Target, the Asp23/Gls24 family envelope stress response protein of Novibacillus thermophilus: MKTMEHQDWTPFDQTALGTVEIAPEVIEFIAGTAALDVEGVHALSGGFVGDIQEKLGRKNVRKGIRVRIGDQEVEVALSVIMVYGSSIPRVANELQHKVKQSIETMTSLTVKRVNVYVTGVAWDK

Starting binder, a 65-residue minibinder: GSEEKNEVFIFLFTEEEARKMREKVRKEMQEEYNPDQQIYVIDPDGTAWALEKDKDGELRWYPLN

A model of the two together, with the target as the first chain:
Amino acid sequence: MKTMEHQDWTPFDQTALGTVEIAPEVIEFIAGTAALDVEGVHALSGGFVGDIQEKLGRKNVRKGIRVRIGDQEVEVALSVIMVYGSSIPRVANELQHKVKQSIETMTSLTVKRVNVYVTGVAWDK
Amino acid sequence: GSEEKNEVFIFLFTEEEARKMREKVRKEMQEEYNPDQQIYVIDPDGTAWALEKDKDGELRWYPLN
Repeated sequence: MKTMEHQDWTPFDQTALGTVEIAPEVIEFIAGTAALDVEGVHALSGGFVGDIQEKLGRKNVRKGIRVRIGDQEVEVALSVIMVYGSSIPRVANELQHKVKQSIETMTSLTVKRVNVYVTGVAWDK
Repeated sequence: GSEEKNEVFIFLFTEEEARKMREKVRKEMQEEYNPDQQIYVIDPDGTAWALEKDKDGELRWYPLN
């Protein structure tokens, strides 16, 4: 393994450095927008901290979405409330596909996996 | 393939709901099986159930403890 201190970014590496900084909040926004567009998803499950921030009007944090950004790859975890009566396997598959497609289209990152946590069901009226 | 599988975890509030959901999901997956998706149902007491095919090709729920 080579030391990272001798890997100083030089002008010759600018193109690689120019594509590195994608904030997790951007990925969370993309994933959340895609997820809520899937038929059968009632809502994202915001969690403790995410609920507080939504009440304060902040849009850059979504607690129902966790993102791990690695070496040009990303893993996404979504906590969702599904519509009552929907086919959870079918909705989850569509959800996983749409989120993967949206992130890969908008960021050029590779989505390694999209895991879905179904934490409730709700009537969609 | 060599890609990692997507996972689905279903958390339900009662054992009755979990049992009903396991049967519903099993039937739905039997109709439209997706081998690239791993589905788990988590009981209120923390017991995880995994959906897998048995040797006869029938989908069944197995406890993972």

The site combined a target strand running through Arg113 to Val118, a helix bearing Ile88, Pro89, Ala92, Asn93 and Gln96, and the loop at Ser86 and Ser87. The binder's first strand, from Asn6 to Phe11, paired with the target strand, while its helix lay against Ile88, Pro89 and the loop. All structures and binding outcomes described here were predicted computationally, not measured. The starting binder served as the first working design, the best so far against which each new design was compared.

## Design 1: Glu7 and Glu32

Binder glutamate 7 was changed to leucine, and glutamate 32 to aspartate. Glu7 had packed against and hydrogen-bonded to target Asn115, with backbone bonds to Gln96, Asn115 and Val116. Glu32 had formed a salt bridge with target Arg90.

The design ranked worse. Leu7 still lay against Asn115 but lost the side-chain hydrogen bond and the backbone bond to Gln96, and Asp32 had no lasting contact. A hydrocarbon side chain may have suited the polar surroundings of position 7 poorly, though the pair left the cause open.

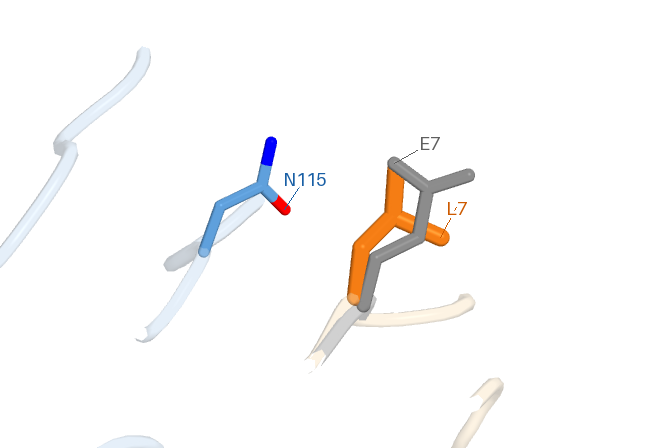
Glutamate 7 to leucine beside target Asn115, with the old side chain in gray, the new one in orange and target residues in blue. These views use one predicted model apiece and draw its polar contacts as dashes; the description keeps to bonds found in a majority of the models.

## Design 2: Lys24 and Glu28

In the binder's helix, lysine 24 went to glutamine and glutamate 28 to leucine. Lys24 had hydrogen-bonded to the backbone of target Ser86, while Glu28 had bonded to Ser87 and rested on Ser87 and Pro89.

Computed binding went down, and no reliable binding arrangement emerged. Changing both polar partners of the serine loop may have loosened the helix there.

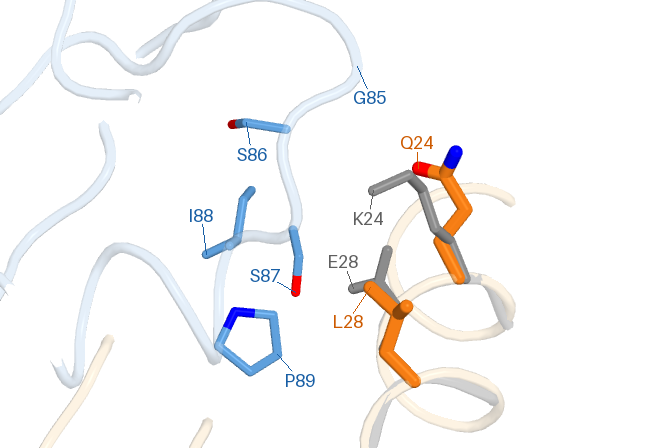
Lysine 24 to glutamine and glutamate 28 to leucine, overlaid on the earlier pose, with target Gly85 through Pro89.

## Design 3: Glu7 and Glu28

Glutamate 7 became isoleucine and glutamate 28 became leucine. These binder residues had hydrogen-bonded to target Asn115 and Ser87, respectively.

The pair was predicted to be severely damaging, and the binder's placement was uncertain. Neither new side chain could form hydrogen bonds, so the strand and helix may have been weakened together.

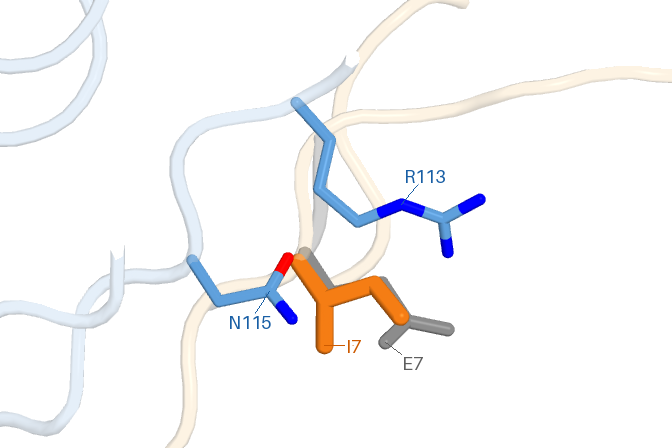
Glutamate 7 to isoleucine, with target Arg113 and Asn115.

## Design 4: Ile10 and Asn34

This design changed isoleucine 10 to proline and asparagine 34 to leucine. Ile10 had nestled against target Ile88 and Val118, and Asn34 had hydrogen-bonded from a loop to target Asn93.

It ranked far worse and yielded no dependable model of the complex. Proline lacks a backbone amide hydrogen and fits poorly within a strand, making it a likely culprit, but leucine also removed a polar partner for Asn93.

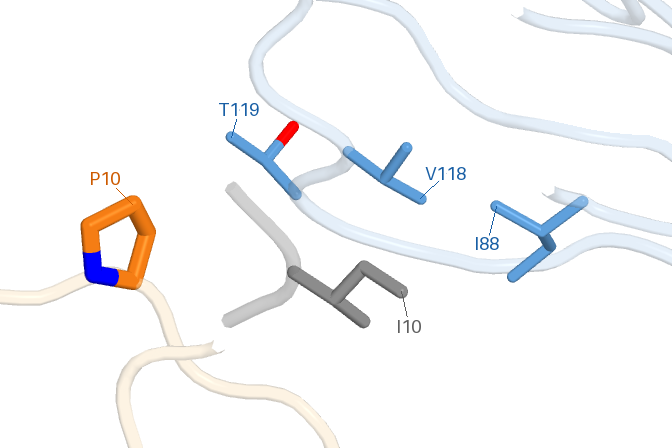
Isoleucine 10 to proline, overlaid on the earlier pose, with target Ile88, Val118 and Thr119.

## Design 5: Glu7

The only substitution was glutamate 7 to threonine, replacing the side chain that had packed on and bonded to target Asn115.

It was predicted to destabilize the complex. Thr7 kept the backbone bonds but lost both side-chain interactions, and a new bond from binder Glu28 to the backbone of target Ile88 did not compensate. Polarity alone was apparently insufficient here, and glutamate's length or charge probably mattered too.

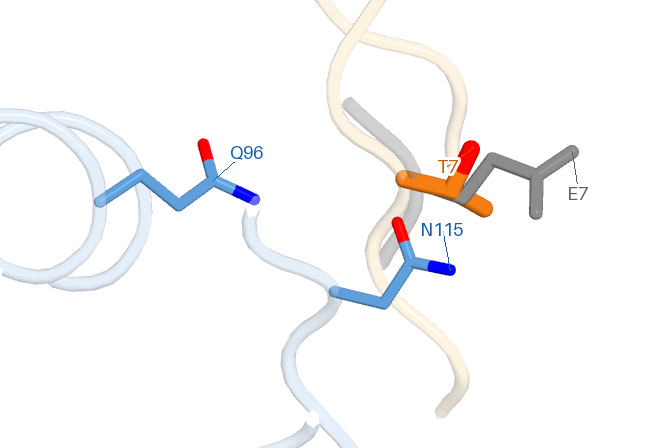
Glutamate 7 to threonine, with target Gln96 and Asn115.

## Design 6: Glu4

Glutamate 4, in the loop before the binder's first strand, was changed to tyrosine. It had only grazed target Lys112.

The substitution was predicted to be tolerated, with little change in rank, and was not kept. Tyr4 packed against Lys112, but extra contact at this edge seemed to count for little.

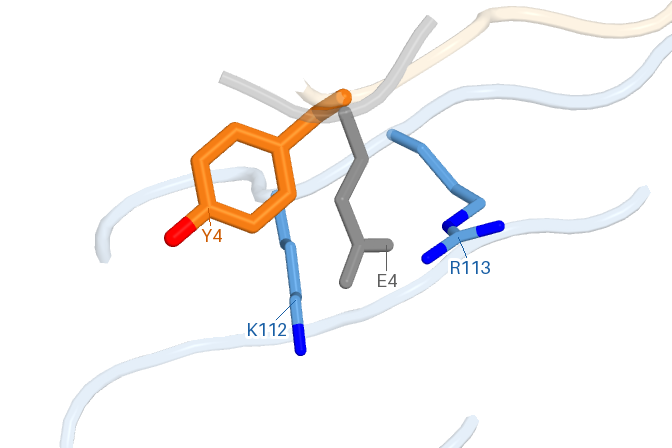
Glutamate 4 to tyrosine, with target Lys112 and Arg113.

## Design 7: Val8, Phe9 and Phe11

Along the pairing strand, valine 8 went to isoleucine, phenylalanine 9 to tyrosine and phenylalanine 11 to valine. Val8 had touched target Ala92, and both phenylalanines had leaned on Tyr117 while their backbones paired with the target strand.

The design ranked worse. Ile8 and Tyr9 retained the old contacts, but Val11 no longer reached Tyr117. Binder Val25 also left target Pro89, and the Glu32 salt bridge disappeared. Lost packing was a plausible cause, although no one substitution could be singled out.

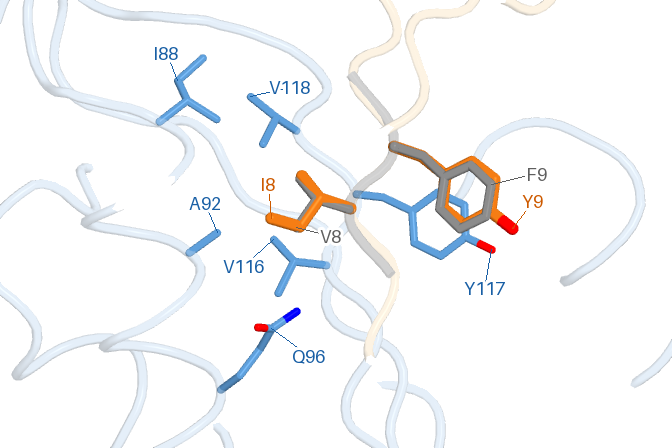
Valine 8 to isoleucine and phenylalanine 9 to tyrosine, with target Ile88, Ala92, Gln96, Val116, Tyr117 and Val118.

## Design 8: Glu32

Glutamate 32 to aspartate was tested alone, shortening the binder's salt-bridge partner for target Arg90.

Computed binding stayed about level, and the working design was unchanged. Asp32 still reached Arg90. This suggested that Leu7 had been the main liability in design 1.

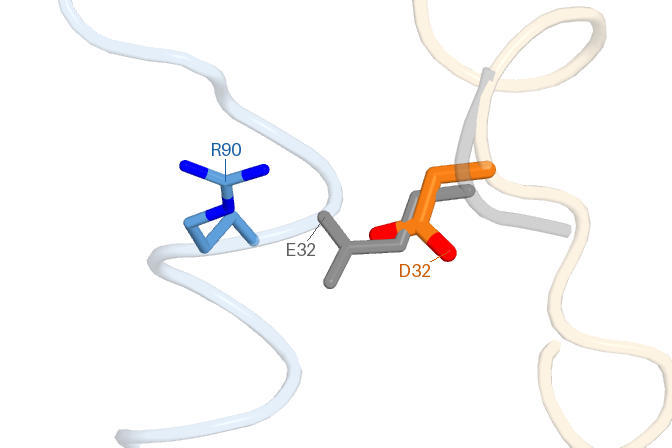
Glutamate 32 to aspartate, with target Arg90.

## Design 9: Asn6, Ile10 and Val25

Asparagine 6 became aspartate, isoleucine 10 became leucine and valine 25 became threonine. Asn6 had packed on target Gln96 and Val114 and bonded to the Val114 backbone. Ile10 had contacted Ile88 and Val118, and Val25 had sat on Pro89.

The combination was predicted to be damaging, with no trustworthy pose. Aspartate lacks asparagine's hydrogen-bond donor, leucine branches differently, and threonine brings a hydroxyl to a nonpolar contact. Any of these could have contributed.

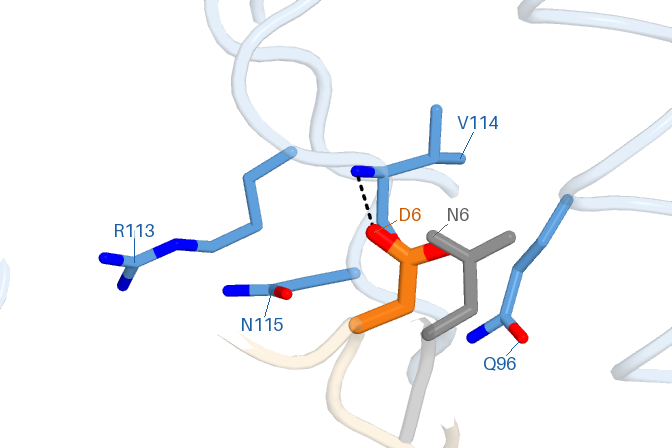
Asparagine 6 to aspartate, with target Gln96, Arg113, Val114 and Asn115.

## Design 10: Met29 and Glu32

Methionine 29 went to arginine and glutamate 32 to alanine. These binder residues had packed on target Pro89 and paired with Arg90, respectively.

The design ranked about the same and was not adopted. Neither new residue held a steady contact with the target, which suggested that both old interactions were dispensable.

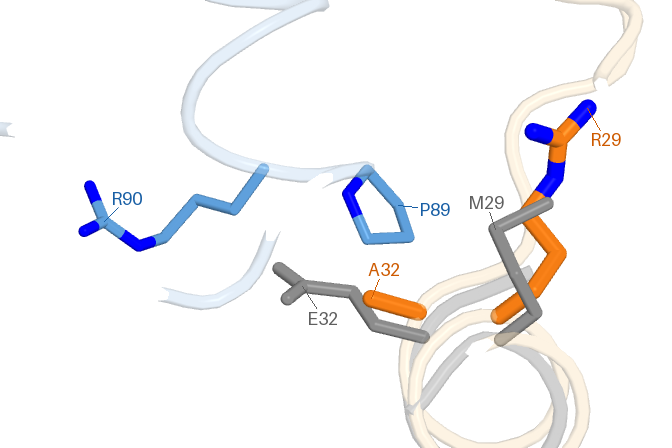
Methionine 29 to arginine and glutamate 32 to alanine, with target Pro89 and Arg90.

## Design 11: Phe9

Phenylalanine 9 was changed to histidine. Its ring had rested on target Tyr117, and its backbone had bonded to Val116 and Val118.

The substitution was predicted to be advantageous, and this became the working design. His9 preserved all those contacts, while binder Glu7 lost its side-chain bond to Asn115. The contacts did not explain the gain, though a smaller, more polar ring may have sat more comfortably beside Tyr117.

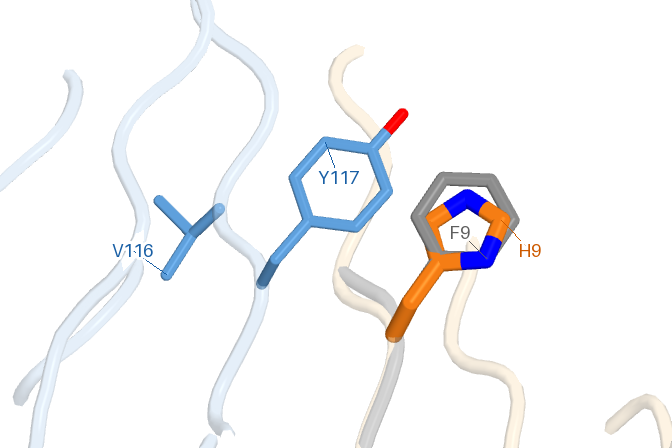
Phenylalanine 9 to histidine, with target Val116 and Tyr117.

## Design 12: Lys24

In the His9 working design, lysine 24 went to glutamine. The lysine had hydrogen-bonded to the backbone of target Ser86.

Computed binding went down. Gln24 only brushed Ser86, probably because it was too short to replace lysine's charged amino group as a donor. This substitution could therefore have contributed to the decline in design 2.

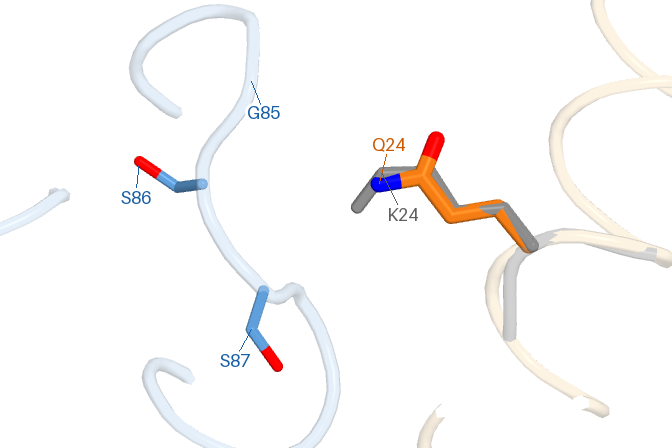
Lysine 24 to glutamine, with target Gly85, Ser86 and Ser87.

## Design 13: Glu4, Glu32 and Lys55

The binder's loops received glutamate 4 to proline, glutamate 32 to aspartate and lysine 55 to glutamate. Glu4 by now packed on target Lys112, Glu32 paired with Arg90, and Lys55 had no regular contact.

Together they were predicted to stabilize the complex, and all were carried forward. Pro4 stayed against Lys112, neither Asp32 nor Glu55 engaged the target, and binder Phe13 gained contact with target Val121. Proline may have stiffened the approach to the pairing strand, but its contribution was not isolated.

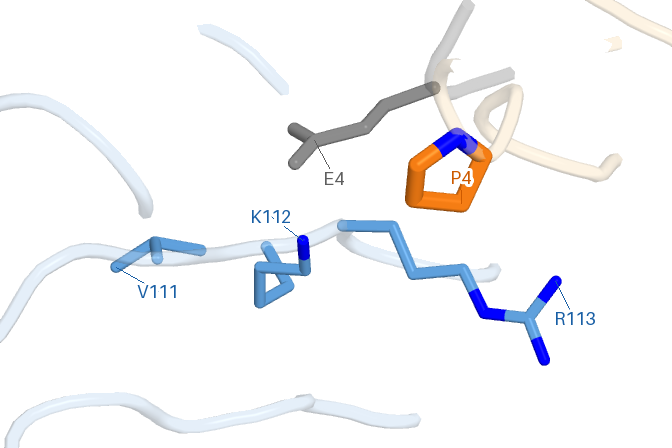
Glutamate 4 to proline, with target Val111, Lys112 and Arg113.

## Design 14: Phe13

Phenylalanine 13, in the loop after the pairing strand, was changed to glutamate. Its ring had packed on target Val121.

The design ranked better and became the working design. Glu13 made no persistent contact, so the interface offered no direct explanation. A charged side chain may simply have suited a position that could face water.

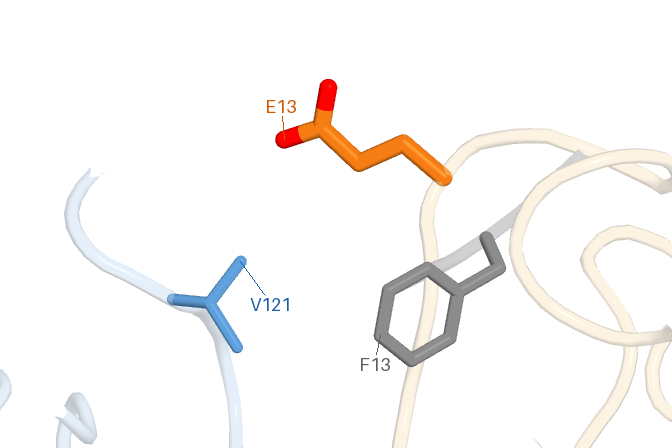
Phenylalanine 13 to glutamate, with target Val121.

## Design 15: Met29, Glu31 and Trp61

Methionine 29 went to glutamate, glutamate 31 to alanine and tryptophan 61 to leucine. Only Met29 had steadily touched the target, at Pro89.

These substitutions were predicted to destabilize the complex. Glu29 still packed on Pro89, and Ala31 and Leu61 remained out of contact, but binder Glu28 lost its bond to target Ser87. That loss, or a change in the binder's own packing without the tryptophan, may have been responsible.

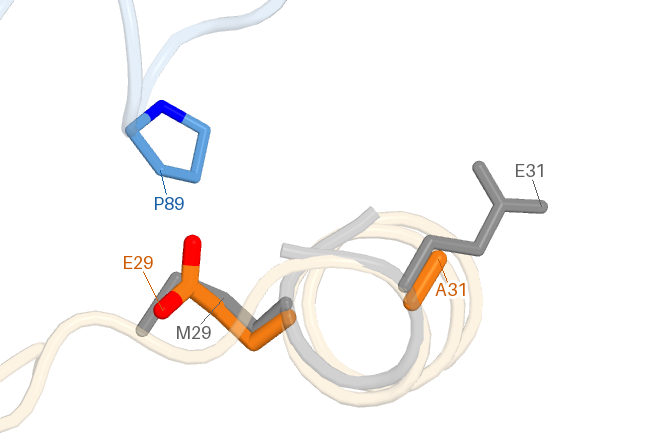
Methionine 29 to glutamate and glutamate 31 to alanine, with target Pro89.

## Design 16: Glu7 and His9

Glutamate 7 and histidine 9 were each changed to tyrosine. In the working design, Glu7 packed on target Asn115 and formed a salt bridge with Arg113, while His9 lay on Tyr117.

Computed binding fell sharply. Tyr7 packed on Arg113 and Asn115 but lost the salt bridge and the backbone bond to Gln96, while Tyr9 kept histidine's contacts. Binder Glu28 gained packing on Pro89 but lost its Ser87 bond, and Val25 left Pro89. Removing the charge and crowding the strand with larger rings may both have hurt.

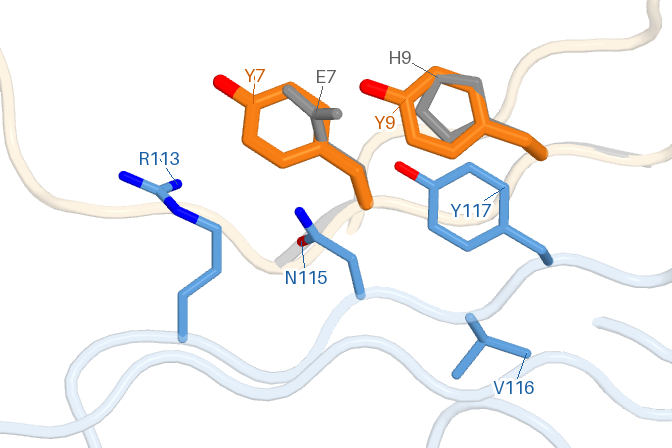
Glutamate 7 to tyrosine and histidine 9 to tyrosine, with target Arg113, Asn115, Val116 and Tyr117.

## Design 17: Asp43 and Leu59

Aspartate 43, in the binder's second strand, became asparagine, and leucine 59, in its fourth, became valine. Neither had held a contact with the target.

The pair was predicted to be advantageous and was kept. The new residues also stayed clear of the target, so any benefit was presumably indirect, perhaps through valine's preference for strands.

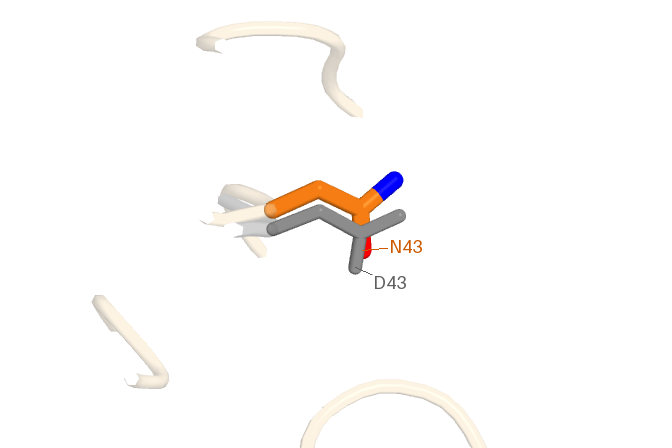
Aspartate 43 to asparagine, with no target residue near enough to be shown.

## What the predictions favored

Design 17 was the best overall and ranked far better than the start, with a confidently predicted interface. It carried Pro4, His9, Glu13, Asp32, Asn43, Glu55 and Val59.

Final sequence: GSEPKNEVHIFLETEEEARKMREKVRKEMQEDYNPDQQIYVINPDGTAWALEKDEDGEVRWYPLN

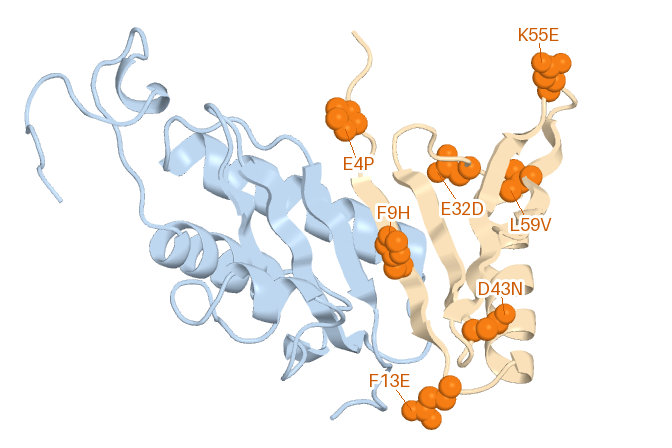
The whole final complex, with the target in pale blue, the binder in pale orange and side chains that differ from the start as orange spheres.

The predictions favored a binder strand paired with target Val114 through Val118. Binder position 7 preferred a long, acidic side chain beside Arg113 and Asn115, and every design that replaced this glutamate ranked worse. Position 9 favored histidine against Tyr117. The best design also retained Asn6 as a donor to the Val114 backbone, nonpolar Val8 and Ile10 against the target's helix, and aromatic Phe11 on Tyr117, although these were only varied in combinations.

On the binder's helix, the favored arrangement placed Lys24 and Glu28 as hydrogen-bond partners for target Ser86 and Ser87, with nonpolar Met21 and Val25 on Ile88 and Pro89. Binder Asn34 and Gln37 supplied polar partners for Asn93 and Gln96. Contacts with target Arg90 and Val121 appeared optional. The results argued against proline within the pairing strand, nonpolar or short side chains at position 7, larger rings along that strand, and giving up the hydrogen bonds to the serine loop.